# Side-chain swaps in an antibody Fv against a DUF2795 domain-containing protein

The surface covered by the antibody consisted mainly of a glycine-containing loop and the helices on either side of it, presenting exposed backbone among charged and nonpolar side chains. It belonged to a DUF2795 domain-containing protein from the Terrabacteria group. All structures and binding effects described here were computed, and none was measured.

Target sequence: MSETPNPIQLQKYLGGVDYPASRDELIETARKNGAPDDIVDALTNAGADSFDSPTAVSSAVSGS

Starting Fv: VH: QVQLVQSGAEVKKPGASVKVSCKASGYTFTDYLINWMRQAPGQGLEWMGWIFPEFDLPKYADKFQGRVTFTLDTSISTAYMELSRLRSDDTAVYYCARSLGYTGTIPAYWGQGTLVTVSS VL: DVVMTQSPLSLPVTLGQPASISCRSSQSLLVSFGSTRLHWYLQKPGQSPQLLIYKASNRFSGVPDRFSGSGSGTDFTLKISRVEAEDVGVYYCMQSLFGTATFGQGTKLEIK

Folding the sequences together gives this model.
Amino acid sequence: MSETPNPIQLQKYLGGVDYPASRDELIETARKNGAPDDIVDALTNAGADSFDSPTAVSSAVSGS
Amino acid sequence: QVQLVQSGAEVKKPGASVKVSCKASGYTFTDYLINWMRQAPGQGLEWMGWIFPEFDLPKYADKFQGRVTFTLDTSISTAYMELSRLRSDDTAVYYCARSLGYTGTIPAYWGQGTLVTVSS
Amino acid sequence: DVVMTQSPLSLPVTLGQPASISCRSSQSLLVSFGSTRLHWYLQKPGQSPQLLIYKASNRFSGVPDRFSGSGSGTDFTLKISRVEAEDVGVYYCMQSLFGTATFGQGTKLEIK
Repeated sequence: MSETPNPIQLQKYLGGVDYPASRDELIETARKNGAPDDIVDALTNAGADSFDSPTAVSSAVSGS
Repeated sequence: QVQLVQSGAEVKKPGASVKVSCKASGYTFTDYLINWMRQAPGQGLEWMGWIFPEFDLPKYADKFQGRVTFTLDTSISTAYMELSRLRSDDTAVYYCARSLGYTGTIPAYWGQGTLVTVSS
Repeated sequence: DVVMTQSPLSLPVTLGQPASISCRSSQSLLVSFGSTRLHWYLQKPGQSPQLLIYKASNRFSGVPDRFSGSGSGTDFTLKISRVEAEDVGVYYCMQSLFGTATFGQGTKLEIK
């Protein structure tokens, strides 16, 4: 079973983010949207600290 | 060409509910959030929340939590706002607005507004 | 719980003169990349609000270049270099941190 969230499930909790956005902004937004711990952990452990698009976030979380 | 057209004015009694529609055109409906705002007569703008159509997922401002429901009919590109247990201080013009950016919050393209009057 | 405070609340201006409207937030609106979650709207009499400036300084499509936004952190200014009759209305600032929004109280601009 993969530790990384499904990209569709990740984006569900990132509604309202106006890109570009920081990792901290994504984490706080995800928490405010009711994200479970595995989503928050995936964002915390992403390989970048800022993102230009939803696709960039999904890529960083999946290890791209 | 982005266009949001809202339903007509409503007159309601206290304790009733109202449902305002917002039909979108000129873009891919599921790609952008729909915000809801209101404005009481002579007052400023108040954000009520948004709905994320791709996931049928609402977010409500704390003040409205428990009284407002945002829903969708994606087959006709329409968003709905229902406000229950109406009070006289709910008299306002209600606006829908599409976000500026892909999945962002910033209201950029606004409907024409719907006056809801709550009076006994 | 971000509080947005505008000043002045009423702004009478002579046609052709500059105007300046201030907005202050209770917390910093600056995020990564120097991007700021502060926006400006105009509501003309009898109309829906319209977006003027997004992310502190970017003019929305179709907005005349006499409108400019500036500021950072907690203090923001909307400037109109030369007021025209069509600029009459109520101006709102708005913050959009973390997928939520808060409007200021509004500034009513009138021609005196």

Residues are numbered sequentially along each chain, not by an antibody scheme. Antibody residues carry the label VH or VL, and unlabelled residues belong to the target. Each variant was made from, and compared with, the best design so far, called the template.

## Isoleucine in place of VL Gly34

With isoleucine in place of VL Gly34, the predicted grip on the target loosened. The CDR-L1 glycine had made no steady contact, whereas isoleucine lay against Pro20, Ser22 and Ser50. However, VL Phe33 left Pro20 and VH Lys59 lost its hydrogen bond to Asn33, suggesting that the added bulk disturbed more than it supplied. Glycine was retained.

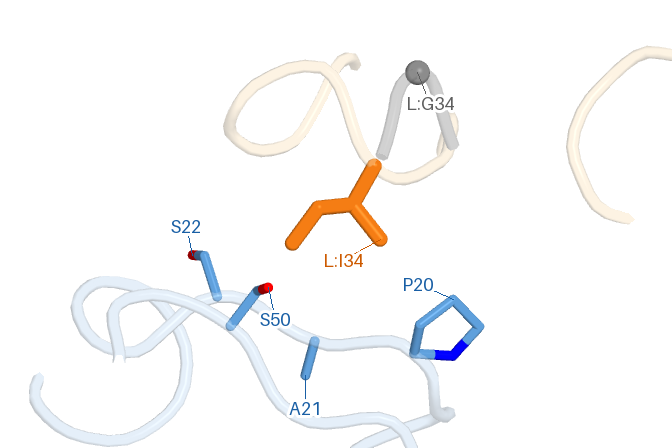
Isoleucine (orange) in place of VL Gly34 (gray), with target Pro20, Ala21, Ser22 and Ser50 (blue). Dashes in these pictures mark polar contacts in a single prediction; the description keeps to bonds found in a majority of the models.

## Tyrosine in place of VH Trp50

Tyrosine was tried in place of VH Trp50, and computed affinity worsened greatly. The CDR-H2 tryptophan had rested on Gly15 and Gly16, but the variant could not be placed reliably on the target. Glycines leave the backbone exposed, and a broad indole probably covered it better than a single ring could.

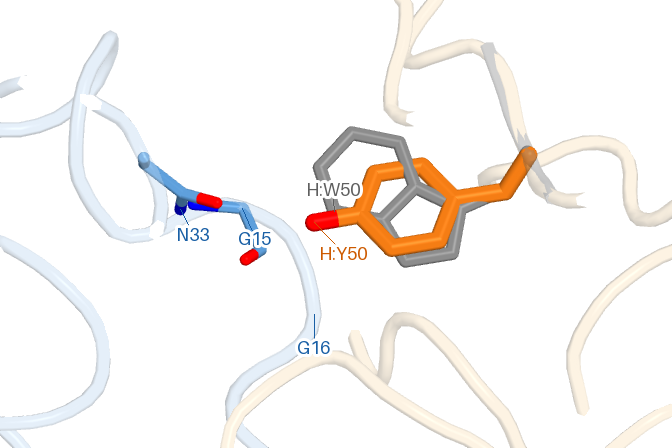
Tyrosine in place of VH Trp50, overlaid on the template's pose, with target Gly15, Gly16 and Asn33.

## Isoleucine in place of VH Trp50

As for isoleucine in place of VH Trp50, predicted binding became far worse. No dependable arrangement emerged to show what replaced the packing on Gly15 and Gly16. Both an aromatic and an aliphatic substitute had now fallen short, implying a need for tryptophan's large, flat face.

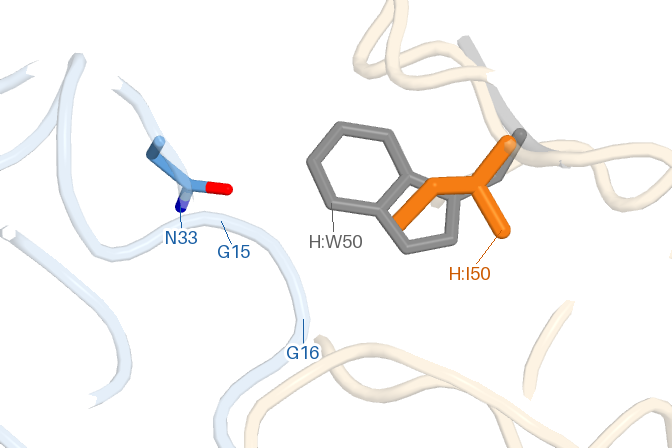
Isoleucine in place of VH Trp50, overlaid on the template's pose, with target Gly15, Gly16 and Asn33.

## Tyrosine in place of VL Phe98

Tyrosine in place of VL Phe98 tightened the modelled grip. Both rings, projecting from CDR-L3, packed against Glu25, Glu28 and Lys32, while elsewhere VL Phe33 lost contact with Pro20. A hydroxyl may have suited this charged helical face better than a bare ring edge, although no new hydrogen bond appeared. This variant became the template.

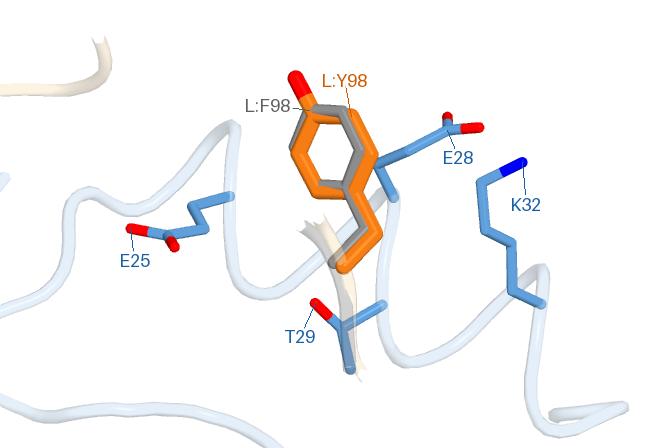
Tyrosine in place of VL Phe98, with target Glu25, Glu28, Thr29 and Lys32.

## Tyrosine in place of VH Leu57

When tyrosine was put in place of VH Leu57, predicted affinity worsened. The new CDR-H2 residue kept leucine's contact with Lys12 and hydrogen-bonded to the backbone of Asn33. VH Thr103 also gained a bond to the Val17 backbone, but VL Arg37 lost its bond to that of Pro20. Accommodating the hydroxyl may have shifted the Fv unfavorably, and the swap was dropped.

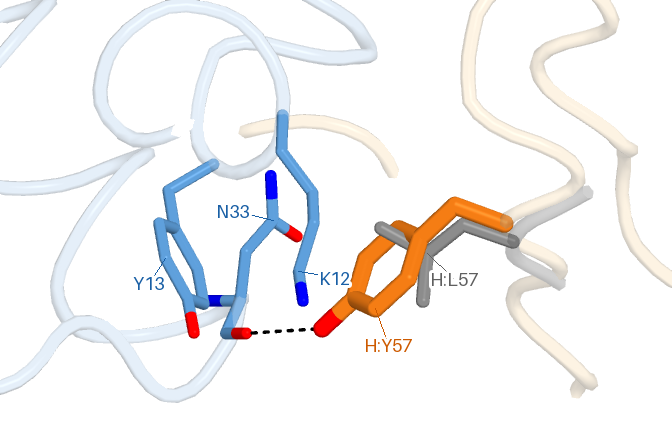
Tyrosine in place of VH Leu57, with target Lys12, Tyr13 and Asn33.

## Isoleucine in place of VH Phe55

In the case of isoleucine in place of VH Phe55, computed binding deteriorated sharply. The CDR-H2 phenylalanine had spanned Ile8, Gln11 and Lys12 on a target helix, and the variant yielded no trustworthy complex. A shorter, branched side chain presumably could not reach across that helical turn, despite being hydrophobic.

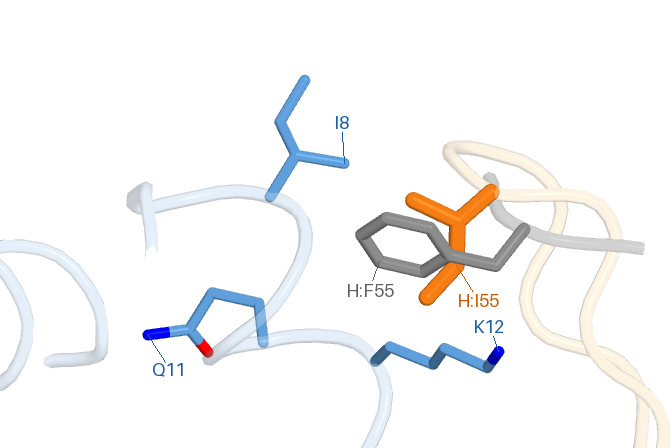
Isoleucine in place of VH Phe55, with target Ile8, Gln11 and Lys12.

## Tyrosine in place of VL Arg37

The predicted grip loosened greatly with tyrosine in place of VL Arg37. From CDR-L1, arginine had hydrogen-bonded to the backbone of Asp18 and Pro20 and formed a salt bridge with Glu25. The variant's position on the target was uncertain, but tyrosine lacks the charge and multiple donors of a guanidinium group, a likely reason for the loss.

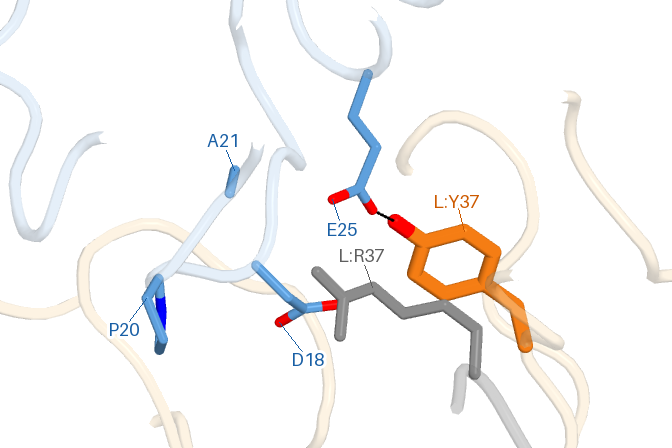
Tyrosine in place of VL Arg37, with target Asp18, Pro20, Ala21 and Glu25.

## Serine in place of VH Thr103

Serine was introduced in place of VH Thr103, and modelled affinity declined. Both residues joined the CDR-H3 backbone to that of Gly16 through the same hydrogen bond, so the contacts did not explain the difference. Threonine, whose branching may have steadied the loop, stayed in the template.

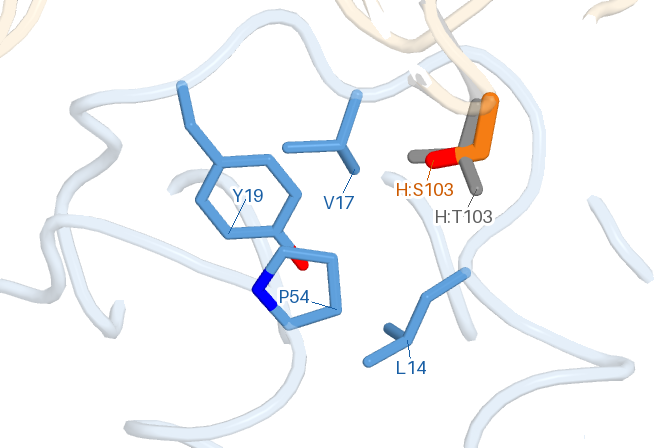
Serine in place of VH Thr103, with target Leu14, Val17, Tyr19 and Pro54.

## Asparagine in place of VL Ser32

For asparagine in place of VL Ser32, binding was predicted to be much worse. The CDR-L1 serine had only grazed Ser22, whereas asparagine hydrogen-bonded to Glu28. VH Thr103 gained a bond to the Val17 backbone, but VH Phe52 left Gly15, and VH Lys59 and VH Thr105 lost bonds to the backbone of Lys32 and Gly16, respectively. The new VL contact seemed to come at the expense of the VH fit.

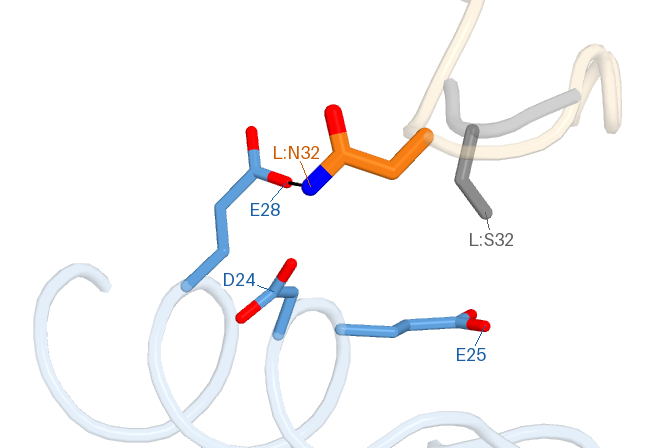
Asparagine in place of VL Ser32, with the template overlaid on the variant's pose beside target Asp24, Glu25 and Glu28.

## Glutamate in place of VH Phe55

Glutamate in place of VH Phe55 loosened the computed grip severely. Although a carboxylate might in principle pair with Lys12, no credible binding mode was found. Together with the isoleucine variant, this suggested that Ile8 and the nonpolar stems of Gln11 and Lys12 favored an aromatic cover.

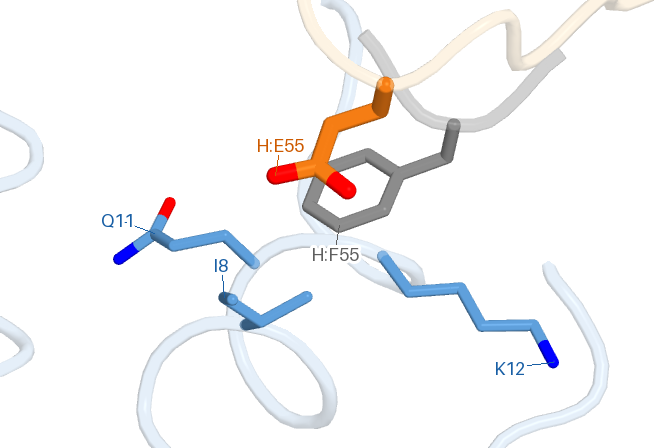
Glutamate in place of VH Phe55, with target Ile8, Gln11 and Lys12.

## Histidine in place of VL Tyr98

Histidine was tested in place of VL Tyr98, and predicted affinity fell steeply. Tyrosine had lain along Glu25, Glu28 and Lys32, while the variant's contacts could not be assigned with confidence. Since phenylalanine had also fitted here, polarity apparently helped only when added to a full six-membered ring.

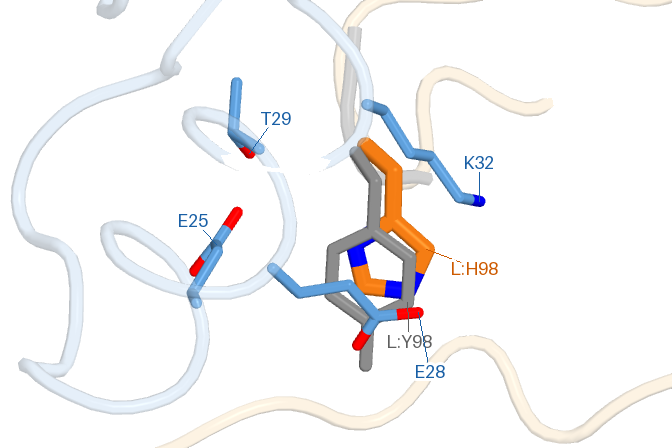
Histidine in place of VL Tyr98, with target Glu25, Glu28, Thr29 and Lys32.

## Leucine in place of VL Val31

When it came to leucine in place of VL Val31, modelled binding became far worse. Both side chains reached from CDR-L1 to Glu25, and the only other change was a new bond from VH Thr103 to the Val17 backbone. These contacts left the large penalty unexplained, though the position may have had little spare room.

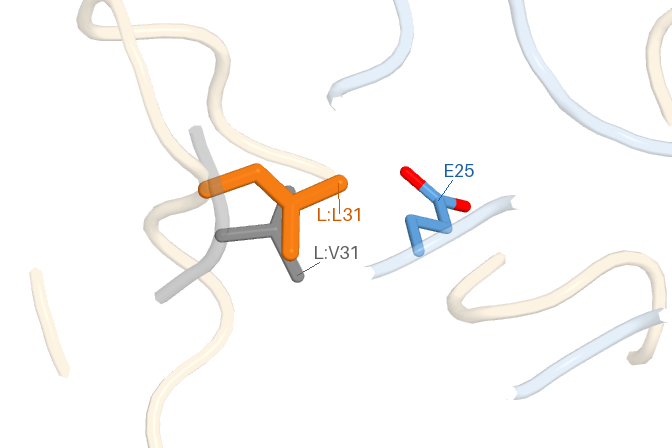
Leucine in place of VL Val31, with target Glu25.

## Tyrosine in place of VL Val31

With tyrosine in place of VL Val31, the expected grip slackened greatly. Valine's packing against Glu25 gave way to an ill-defined complex. Both larger replacements had fared badly, consistent with a site suited to a compact side chain, and valine was kept.

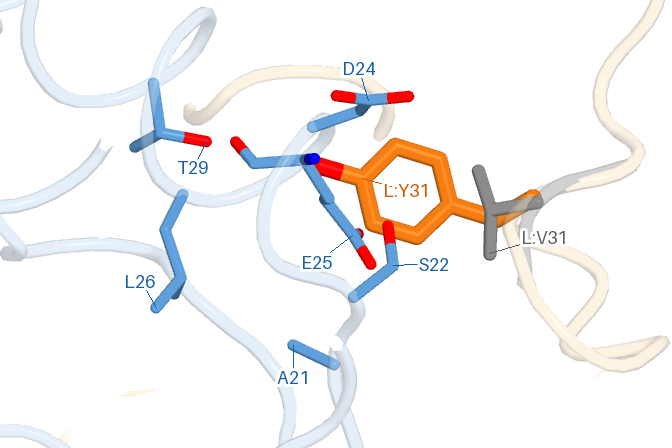
Tyrosine in place of VL Val31, overlaid on the template's pose, with target residues including Ser22, Glu25 and Thr29.

## Phenylalanine in place of VH Leu57

Phenylalanine was put in place of VH Leu57, and predicted affinity improved. Leucine had touched only Lys12, whereas the ring also reached Tyr13 and Asn33, with no contacts lost elsewhere. Given tyrosine's poorer showing, the site appeared to reward broader packing provided the ring carried no hydroxyl. This variant became the template.

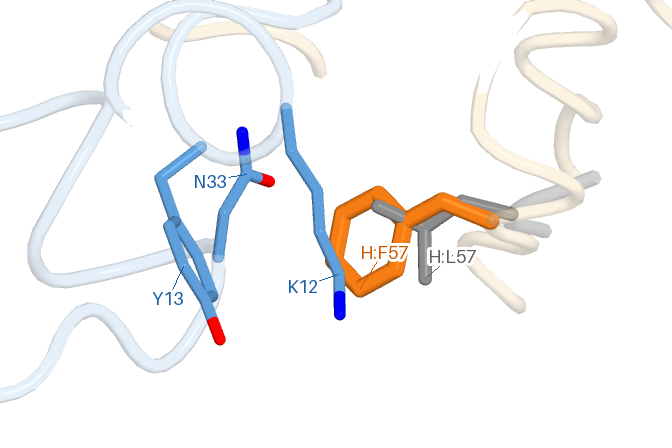
Phenylalanine in place of VH Leu57, with target Lys12, Tyr13 and Asn33.

## Methionine in place of VL Lys55

As for methionine in place of VL Lys55, computed binding got better. The CDR-L2 lysine's hydrogen bond to the Tyr19 backbone was exchanged for packing against Asp18. VL Arg37 also settled against Asp18, and VH Thr105 against Gly16. A flexible, neutral side chain costs less to desolvate than lysine and may have allowed a closer fit. The swap was carried forward.

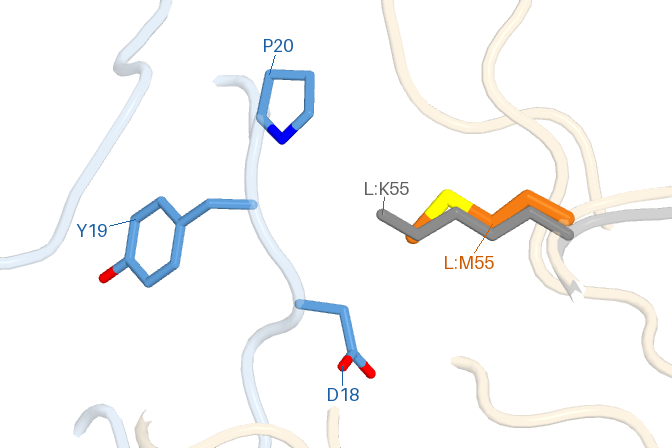
Methionine in place of VL Lys55, with target Asp18, Tyr19 and Pro20.

## Histidine in place of VH Gly104

Histidine in place of VH Gly104 greatly loosened the predicted grip. The CDR-H3 glycine had merely brushed Gly16, Val17 and Asp18. Histidine pressed on Asp18, which gained a salt bridge with VL Arg37 and a hydrogen bond with VL Ser96, while VL Ser32 bonded to the Ser22 backbone. Yet VH Trp50 and VH Thr105 both lost their packing on Gly16, which probably outweighed the polar gains. The template stood.

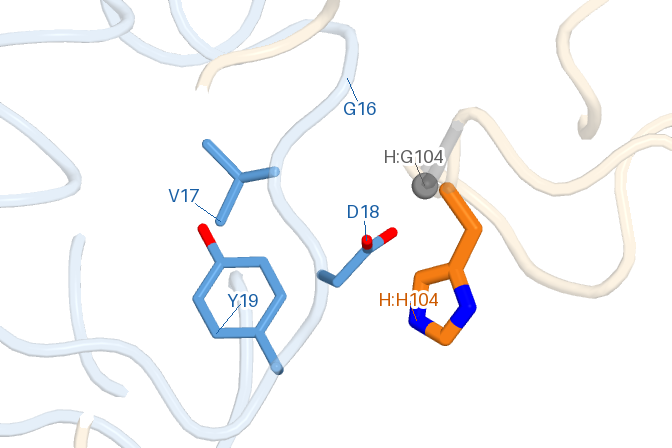
Histidine in place of VH Gly104, with target Gly16, Val17, Asp18 and Tyr19.

## The resulting design and the target's preferences

The best design combined tyrosine in place of VL Phe98, phenylalanine in place of VH Leu57 and methionine in place of VL Lys55. It was predicted to bind far better than the starting Fv, with a confidently modelled interface.

Final Fv: VH: QVQLVQSGAEVKKPGASVKVSCKASGYTFTDYLINWMRQAPGQGLEWMGWIFPEFDFPKYADKFQGRVTFTLDTSISTAYMELSRLRSDDTAVYYCARSLGYTGTIPAYWGQGTLVTVSS VL: DVVMTQSPLSLPVTLGQPASISCRSSQSLLVSFGSTRLHWYLQKPGQSPQLLIYMASNRFSGVPDRFSGSGSGTDFTLKISRVEAEDVGVYYCMQSLYGTATFGQGTKLEIK

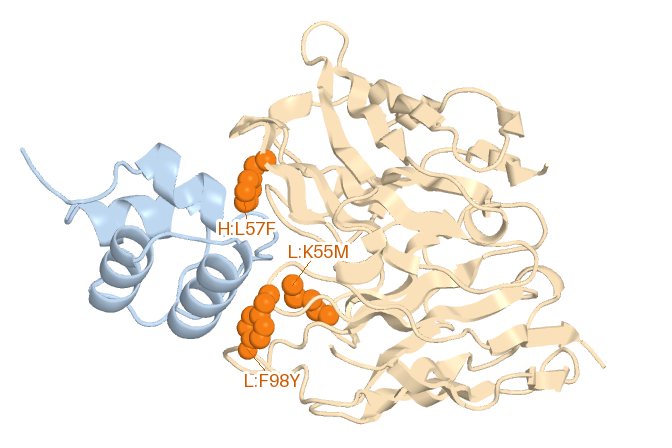
The final complex, with the target in pale blue, the Fv in pale orange and the swapped side chains as orange spheres.

The predictions favored close coverage of the target's central loop. This called for a broad indole at VH Trp50, a CDR-H3 that kept VH Thr103 and VH Gly104 and bonded to the Gly16 backbone, and neutral packing from VL Met55 on Asp18. VL Arg37 supplied both donors for the loop backbone and a charge for Glu25. On the helices, the preferred side chains were aromatic: VH Phe55 and VH Phe57 around Lys12, and VL Tyr98 along Glu25, Glu28 and Lys32.

The predictions disfavored shrinking the aromatic anchors, adding a hydroxyl to VH Phe57, or enlarging VL Val31, VL Ser32, VL Gly34 or VH Gly104. New hydrogen bonds were a poor guide to computed affinity, particularly when they displaced existing contacts with the central loop.